# Antibody variants against a DUF1330 domain-containing protein

The starting design was an antibody Fv set against a helical surface of a DUF1330 domain-containing protein from Pseudomonadota. All structures and binding effects described here were predicted by computation, not measured in a laboratory.

Target sequence: MKGYLVLDFSITDFNVFKEYIEKIPQFIHQHGGKYIVQGVVPETMEGDWSPERLVILEFPSPEKAKAFLKDPDAQPLFAIRHDSTKSQLILLKDATRALQYYRDQPVT

Starting design: VH: QVQLVQSGAEVKKPGASVKVSCKAFGYTFTSHVMHWVRQAPGQGLEWVGWIYPDAGVTNYAQKFQGRVTMTRDTSISTAYMELSRLRSDDTAVYYCARKQFKIFGLDIWGQGTMVTVSS VL: DIQMTQSPSSVSASVGDRVTIACRASESIDNKLNWYQQRPGKAPQLLIYAANNLQSGVPSRFSGSGSGTDFTLTINSLQPEDFATYYCQQENPNPFTFGGGTKLEIK

The two are predicted to dock like this:
């Protein structure tokens, strides 16, 4: 089952943030991850959620995504991102399967 | 070869600040996170925080947040830890220690710097 | 923060003895545990990293085991130079926390 990391962020200091962009891809790759969405400006279609930029990373499993976040050598790069952005990060795991079961349930 | 050499012992009064230095030899200073760990007399080890010398970003233990500042000078391969508003319970030996890259553990330690806070 | 509990706080043993020191984490840290030796008046030295990997230059009589929450340091044939205090430490990944230490004394 794939794991997805969704990063909602806005850049507060681009010169500092640049080091994160340049170095973090090697750590993503080391844990088998790849960019699905790489820092694009999303369009709000419903509701009040209006992120400035969004990243979606795909990993071979939720455990691989968590291992990436806990990589001790990546911690300085995460600190760079924290100092140079306002950001929030979530993990999606097996969400497609949950929706499939829900859709297959009898309506009563 | 690979070693960390710290500044000498300090005696301070309560309310003062202290700045301890840690000079690195024999490795690429900017490629390893540097940790600071202290030890009060007769007590165990207590983590203070770390600095990543390349970017200068830091992570401090919650109990030191607001009183500790870690900096570095990459031109002389030296890390610094400054602790302000000193109290008697800050009396300790302060160690710098290098984090191993790609593996776990603090593999190289400085000799320690005794900081004594007394009135 | 992840709390590390070491036991015993001290142990008396003779040269040649087998000594076992325990370390327990307040939550699972996988294998992210290190062991240090501190001789009196000296800086700590890394013995074991990632639960069971012997640091270069450390004698083979030292070994580590465990994962999750329960970890063990074993010294299989105690030598005179092994009288020291031993600390476990976790990095999962921040903050780092140390156990309270185990003082190993000669009987």

Numbering is sequential along each chain. Antibody residues are marked VH or VL, and unmarked residues belong to the target.

VH V33, W50, Y52 and V57 gathered around target P76, with VH A55 and V57 covering I80. VH D54 formed a salt bridge with K23 but lay near the like-charged E19. In CDR-H3, VH F101 rested on D73, VH F104 rested on P72, and VH K102 made a hydrogen bond to Q30 and a backbone hydrogen bond to D73. VL P93 sat against K70 and Q75.

## 1. VH V57->L / VL E91->D

Computed binding fell sharply with these mutations. VH V57 had fitted against P76, A79 and I80, whereas VL E91 only grazed P72. Leucine may have suited that hydrophobic patch less well, but the variant had no reliable pose to confirm it.

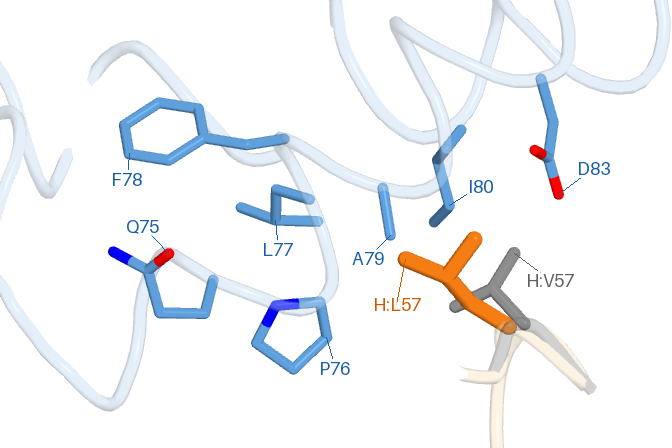
VH V57->L overlaid on the starting pose near P76, A79 and I80, with the old side chain gray, the new one orange and target residues blue. Dashes in these pictures mark polar contacts in a single prediction; a bond that most other predictions lack is treated as absent in the text.

## 2. VH Q100->Y / VH I103->T

Predicted binding was essentially unchanged, so the starting design remained the current lead. Both positions only brushed D73, before and after. Elsewhere, VH F101 reached F27 and VL K32 hydrogen-bonded to the K70 backbone, without evident benefit.

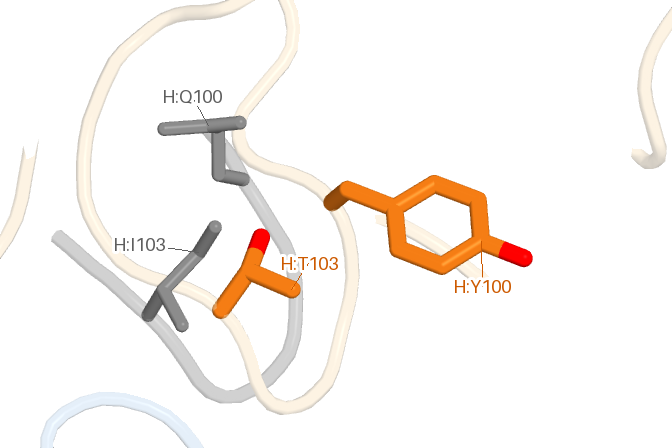
VH Q100->Y and VH I103->T, with no target residue near enough to draw.

## 3. VH Q100->P / VL N94->F

This variant was a poorer predicted binder. VH Q100 had scarcely met D73, and VL N94 scarcely Q75, so the old contacts did not explain the loss. Proline might have distorted CDR-H3, though no dependable pose emerged.

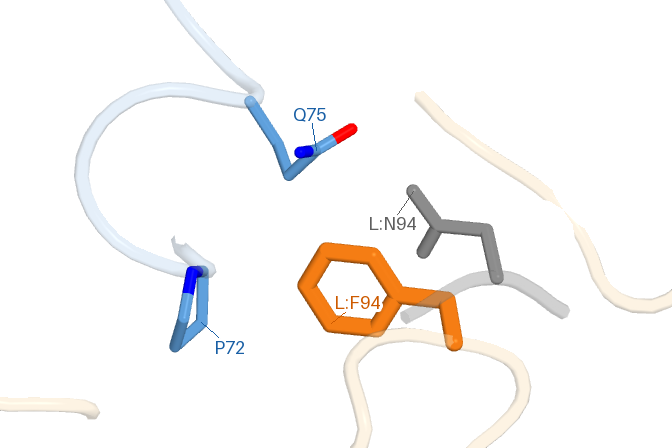
VL N94->F beside target P72 and Q75.

## 4. VH Y52->R / VH F101->M / VL N94->Q

The three mutations brought a large predicted loss, and the antibody's placement became uncertain. Two aromatic rings were removed, VH Y52 from P76 and VH F101 from D73. Replacing them with flexible chains plausibly mattered more than lengthening the peripheral VL N94.

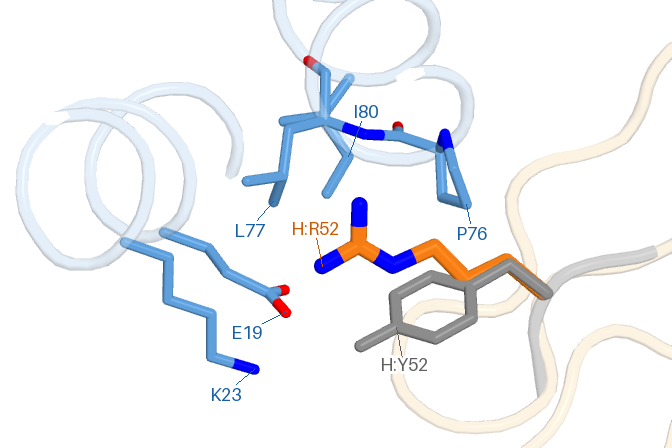
VH Y52->R overlaid on the starting pose near E19, K23 and P76.

## 5. VH V57->D / VH K102->M

This pair was computed to be strongly unfavorable. Aspartate put a charge where valine had met P76, A79 and I80, and methionine lacked lysine's amine for bonding to Q30. Either could have been responsible, and the new contacts could not be established.

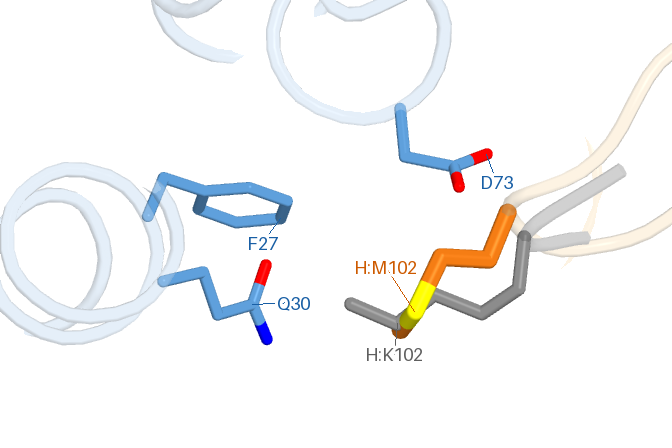
VH K102->M on the starting pose, with F27, Q30 and D73.

## 6. VL N92->P / VL N94->F

Computed binding went down steeply. The asparagines had only skimmed K70 and Q75, respectively, leaving no obvious explanation in the contacts. A second proline beside VL P93 may have reshaped CDR-L3, but the model was too uncertain to say.

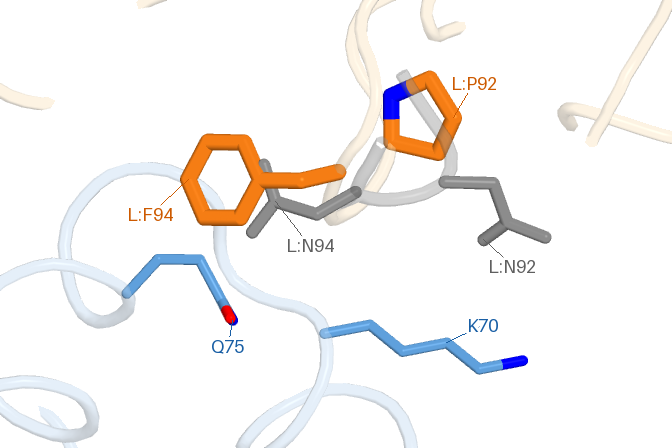
VL N92->P and VL N94->F with target K70 and Q75.

## 7. VH K102->L / VL N94->F

The result was expected to be a much weaker binder, and it found no convincing pose. Like methionine, leucine could not offer Q30 a side-chain hydrogen bond. However, VL N94->F had also appeared in other losses, so the cause remained ambiguous.

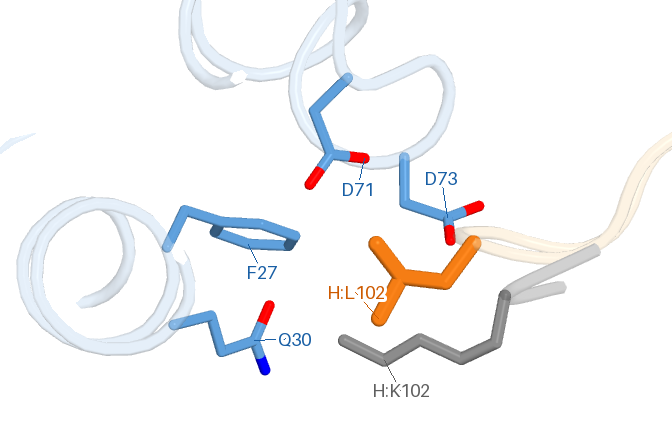
VH K102->L superimposed on the starting pose near F27, Q30 and D73.

## 8. VH V57->D / VL N92->Y

A large predicted loss followed, with no trustworthy placement. VL N92 had been marginal, while VH V57 faced three nonpolar residues. The cost of stripping water from a carboxylate there seemed the likelier cause.

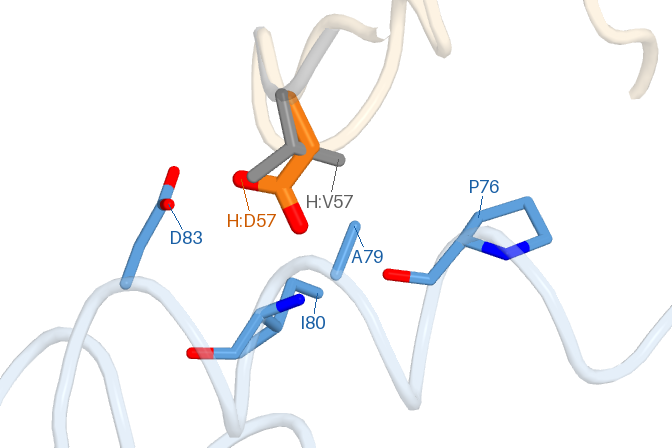
VH V57->D on the starting pose, with P76, A79, I80 and D83.

## 9. VH K102->N / VL K32->Q / VL P93->D

This combination was a far poorer predicted binder, and its pose was unresolved. Asparagine may have been too short to reach Q30, while the VL P93 ring that had rested on K70 and Q75 was also gone. VL K32 had made little contact.

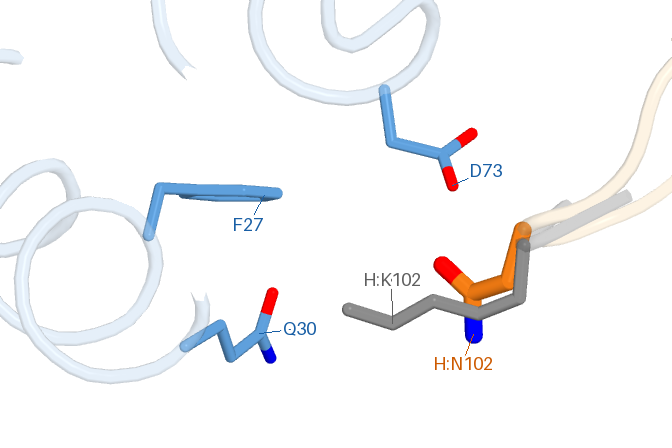
VH K102->N overlaid on the starting pose near F27, Q30 and D73.

## 10. VH Y52->L / VH F101->Y

Computed binding dropped far below that of the current lead. Leucine removed a flat ring from beside P76, while tyrosine added a hydroxyl to the ring against D73. With two changes and no reliable structure, their effects could not be separated.

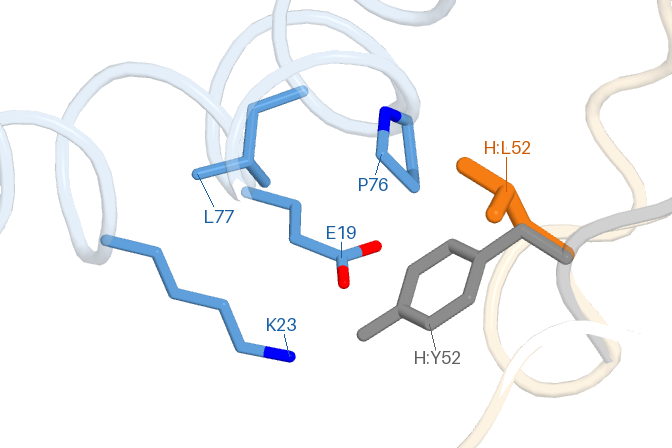
VH Y52->L on the starting pose, with E19, K23 and P76.

## 11. VH W50->N / VH F101->L

These mutations were computed to be highly unfavorable, leaving the pose in doubt. VH W50 had spanned Q75 and P76, and VH F101 had covered D73. The smaller replacements probably could not fill the same space.

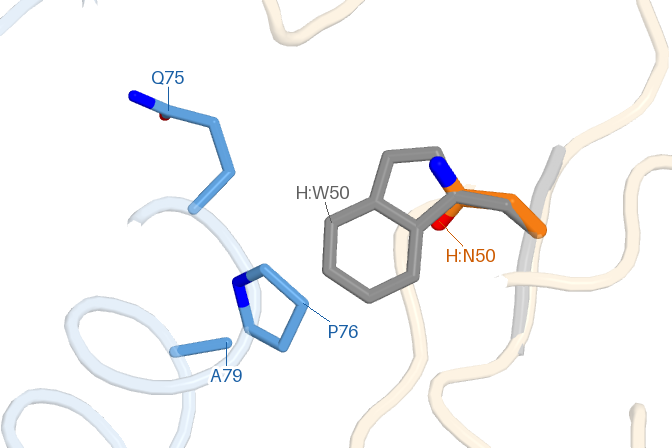
VH W50->N superimposed on the starting pose near Q75, P76 and A79.

## 12. VH D54->T / VH V57->Y / VL N94->D

The predicted loss was large, and no clear binding arrangement emerged. Threonine gave up the K23 salt bridge along with the charge near E19, and aspartate added a charge by Q75. Tyrosine may also have been too bulky for the site VH V57 had occupied.

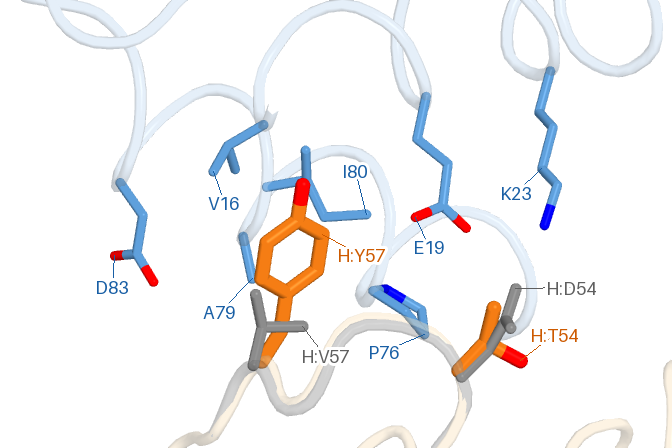
VH D54->T and VH V57->Y on the starting pose, with E19, K23, P76, A79 and I80.

## 13. VH Y52->F / VH F101->L

This variant was expected to bind much more weakly and could not be placed reliably. VH position 52, which had rested on P76, lost only a hydroxyl, while VH position 101 lost its ring against D73. Either feature might have mattered.

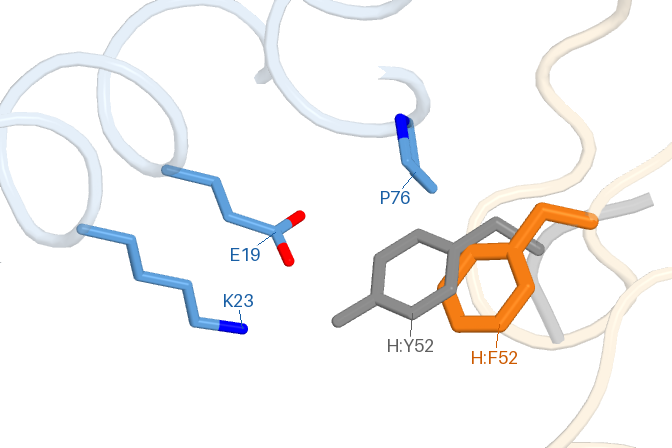
VH Y52->F beside target E19, K23 and P76.

## 14. VH V33->K / VL K32->F

Computed binding declined severely. VH V33 had leaned on P76, whereas VL K32 hardly reached K70. A long, charged lysine may have disrupted the cluster around that proline, although the new geometry was uncertain.

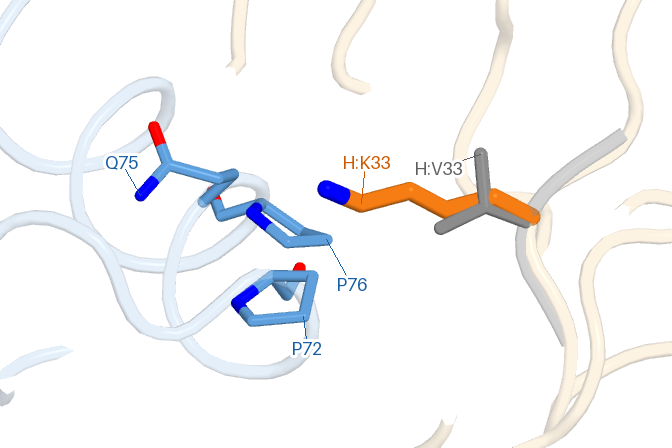
VH V33->K overlaid on the starting pose near P72, Q75 and P76.

## 15. VH D54->K / VH F101->Y

Computed binding went up, and both mutations passed into the current lead. VH K54 lay against E19, removing the acid pairing but trading the K23 salt bridge for a like-charge neighbor. VH Y101 only brushed Q26 and D73.

Nearby, VH Y52 gained contact with E19 and a hydrogen bond to K23, and VH K102 bonded to Q26. The charge reversal may have helped this edge of the interface settle, but neither mutation was tested alone.

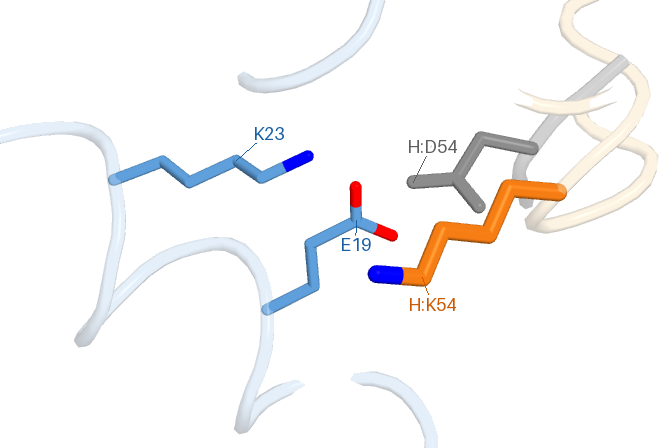
VH D54->K with target E19 and K23.

## 16. VL N92->Y / VL P93->S / VL N94->L

This set gave a predicted gain and was carried forward. VL L94 settled against Q75, which asparagine had only grazed. VL Y92 stayed peripheral near K70 and P72, and VL S93 gave up proline's close fit against K70, P72 and Q75.

VH Y101 gained a hydrogen bond to Q26, and VH K102 rested against that residue too. Meanwhile, VH V33 lost its packing with P76, VH F104 its packing with P72, and VH K102 its backbone bond to D73, while VL E91 came near the like-charged D73. Leucine's nonpolar surface may have helped, but these mixed changes singled out no cause.

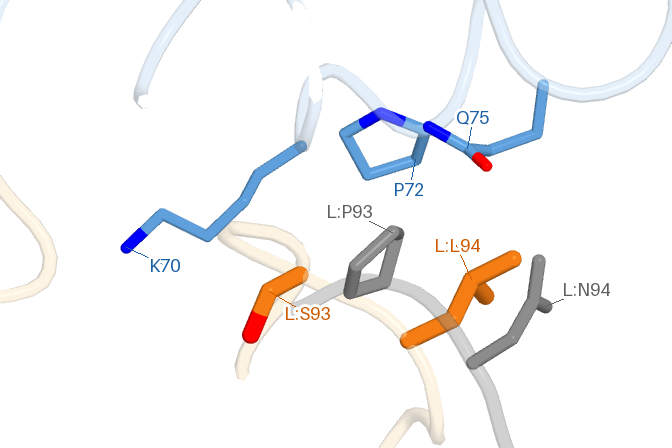
VL P93->S and VL N94->L with target K70, P72 and Q75.

## 17. VH Y101->F / VL S93->E

The variant was a better predicted binder and became the current lead. VL E93 formed a salt bridge with K70, which serine had scarcely reached. Restoring VH F101 exchanged tyrosine's Q26 hydrogen bond and F27 contact for packing against D73 and P76, and VH K102 regained its backbone bond to D73. The charge pairing, the ring's new seat or both could have accounted for the gain.

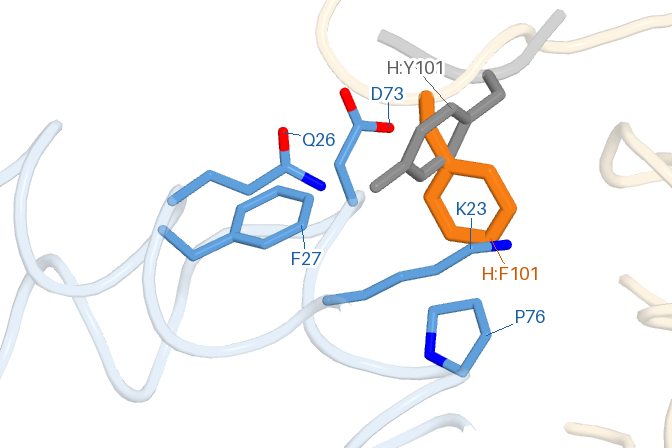
VH Y101->F with target Q26, F27, D73 and P76.

## The best-ranked design

Variant 17 ranked highest, with a confidently modelled interface and far better predicted binding than the start. Its net mutations were VH D54->K / VL N92->Y / VL P93->E / VL N94->L.

Final design: VH: QVQLVQSGAEVKKPGASVKVSCKAFGYTFTSHVMHWVRQAPGQGLEWVGWIYPKAGVTNYAQKFQGRVTMTRDTSISTAYMELSRLRSDDTAVYYCARKQFKIFGLDIWGQGTMVTVSS VL: DIQMTQSPSSVSASVGDRVTIACRASESIDNKLNWYQQRPGKAPQLLIYAANNLQSGVPSRFSGSGSGTDFTLTINSLQPEDFATYYCQQEYELPFTFGGGTKLEIK

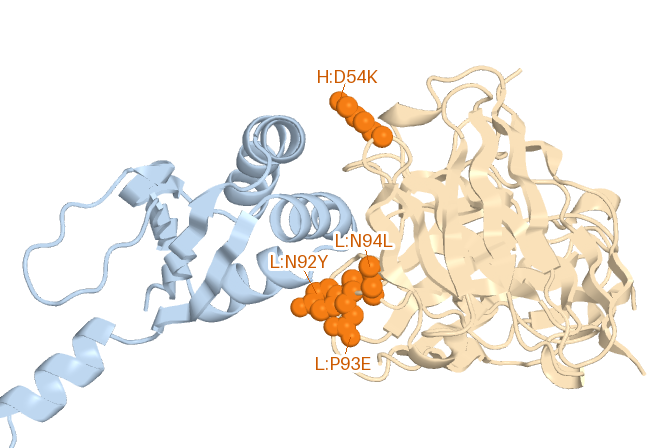
The final complex, with the target pale blue, the antibody pale orange and side chains that differ from the start as orange spheres.

## What the predictions favored

The interface centered on a nonpolar patch, target P76, A79 and I80. The predictions favored covering it with aromatic VH W50, Y52 and F101 and compact VH A55 and V57. VH Y52 also hydrogen-bonded to E19 and K23, while hydrophobic VL L94 and F96 covered P72.

Around that core, the favored design placed lysine at VH 54 against E19, VH K99 in a salt bridge with D73, and glutamate at VL 93 opposite K70. VH K102 lay along Q26 and F27. Like charges persisted between VH K54 and target K23, and between VL E91 and target D73, so imperfect charge matching was tolerated.

The predictions argued against charge at VH 33, charge or extra bulk at VH 57, losing the rings at VH 50, 52 or 101, replacing VH K102, and introducing proline at VH 100 or VL 92. These cautions all came from combined mutations: VH F101->Y and VL N92->Y each appeared in both a predicted loss and a predicted gain. Overall, the predictions favored preserving the snug aromatic core while adjusting charge and packing at its rim.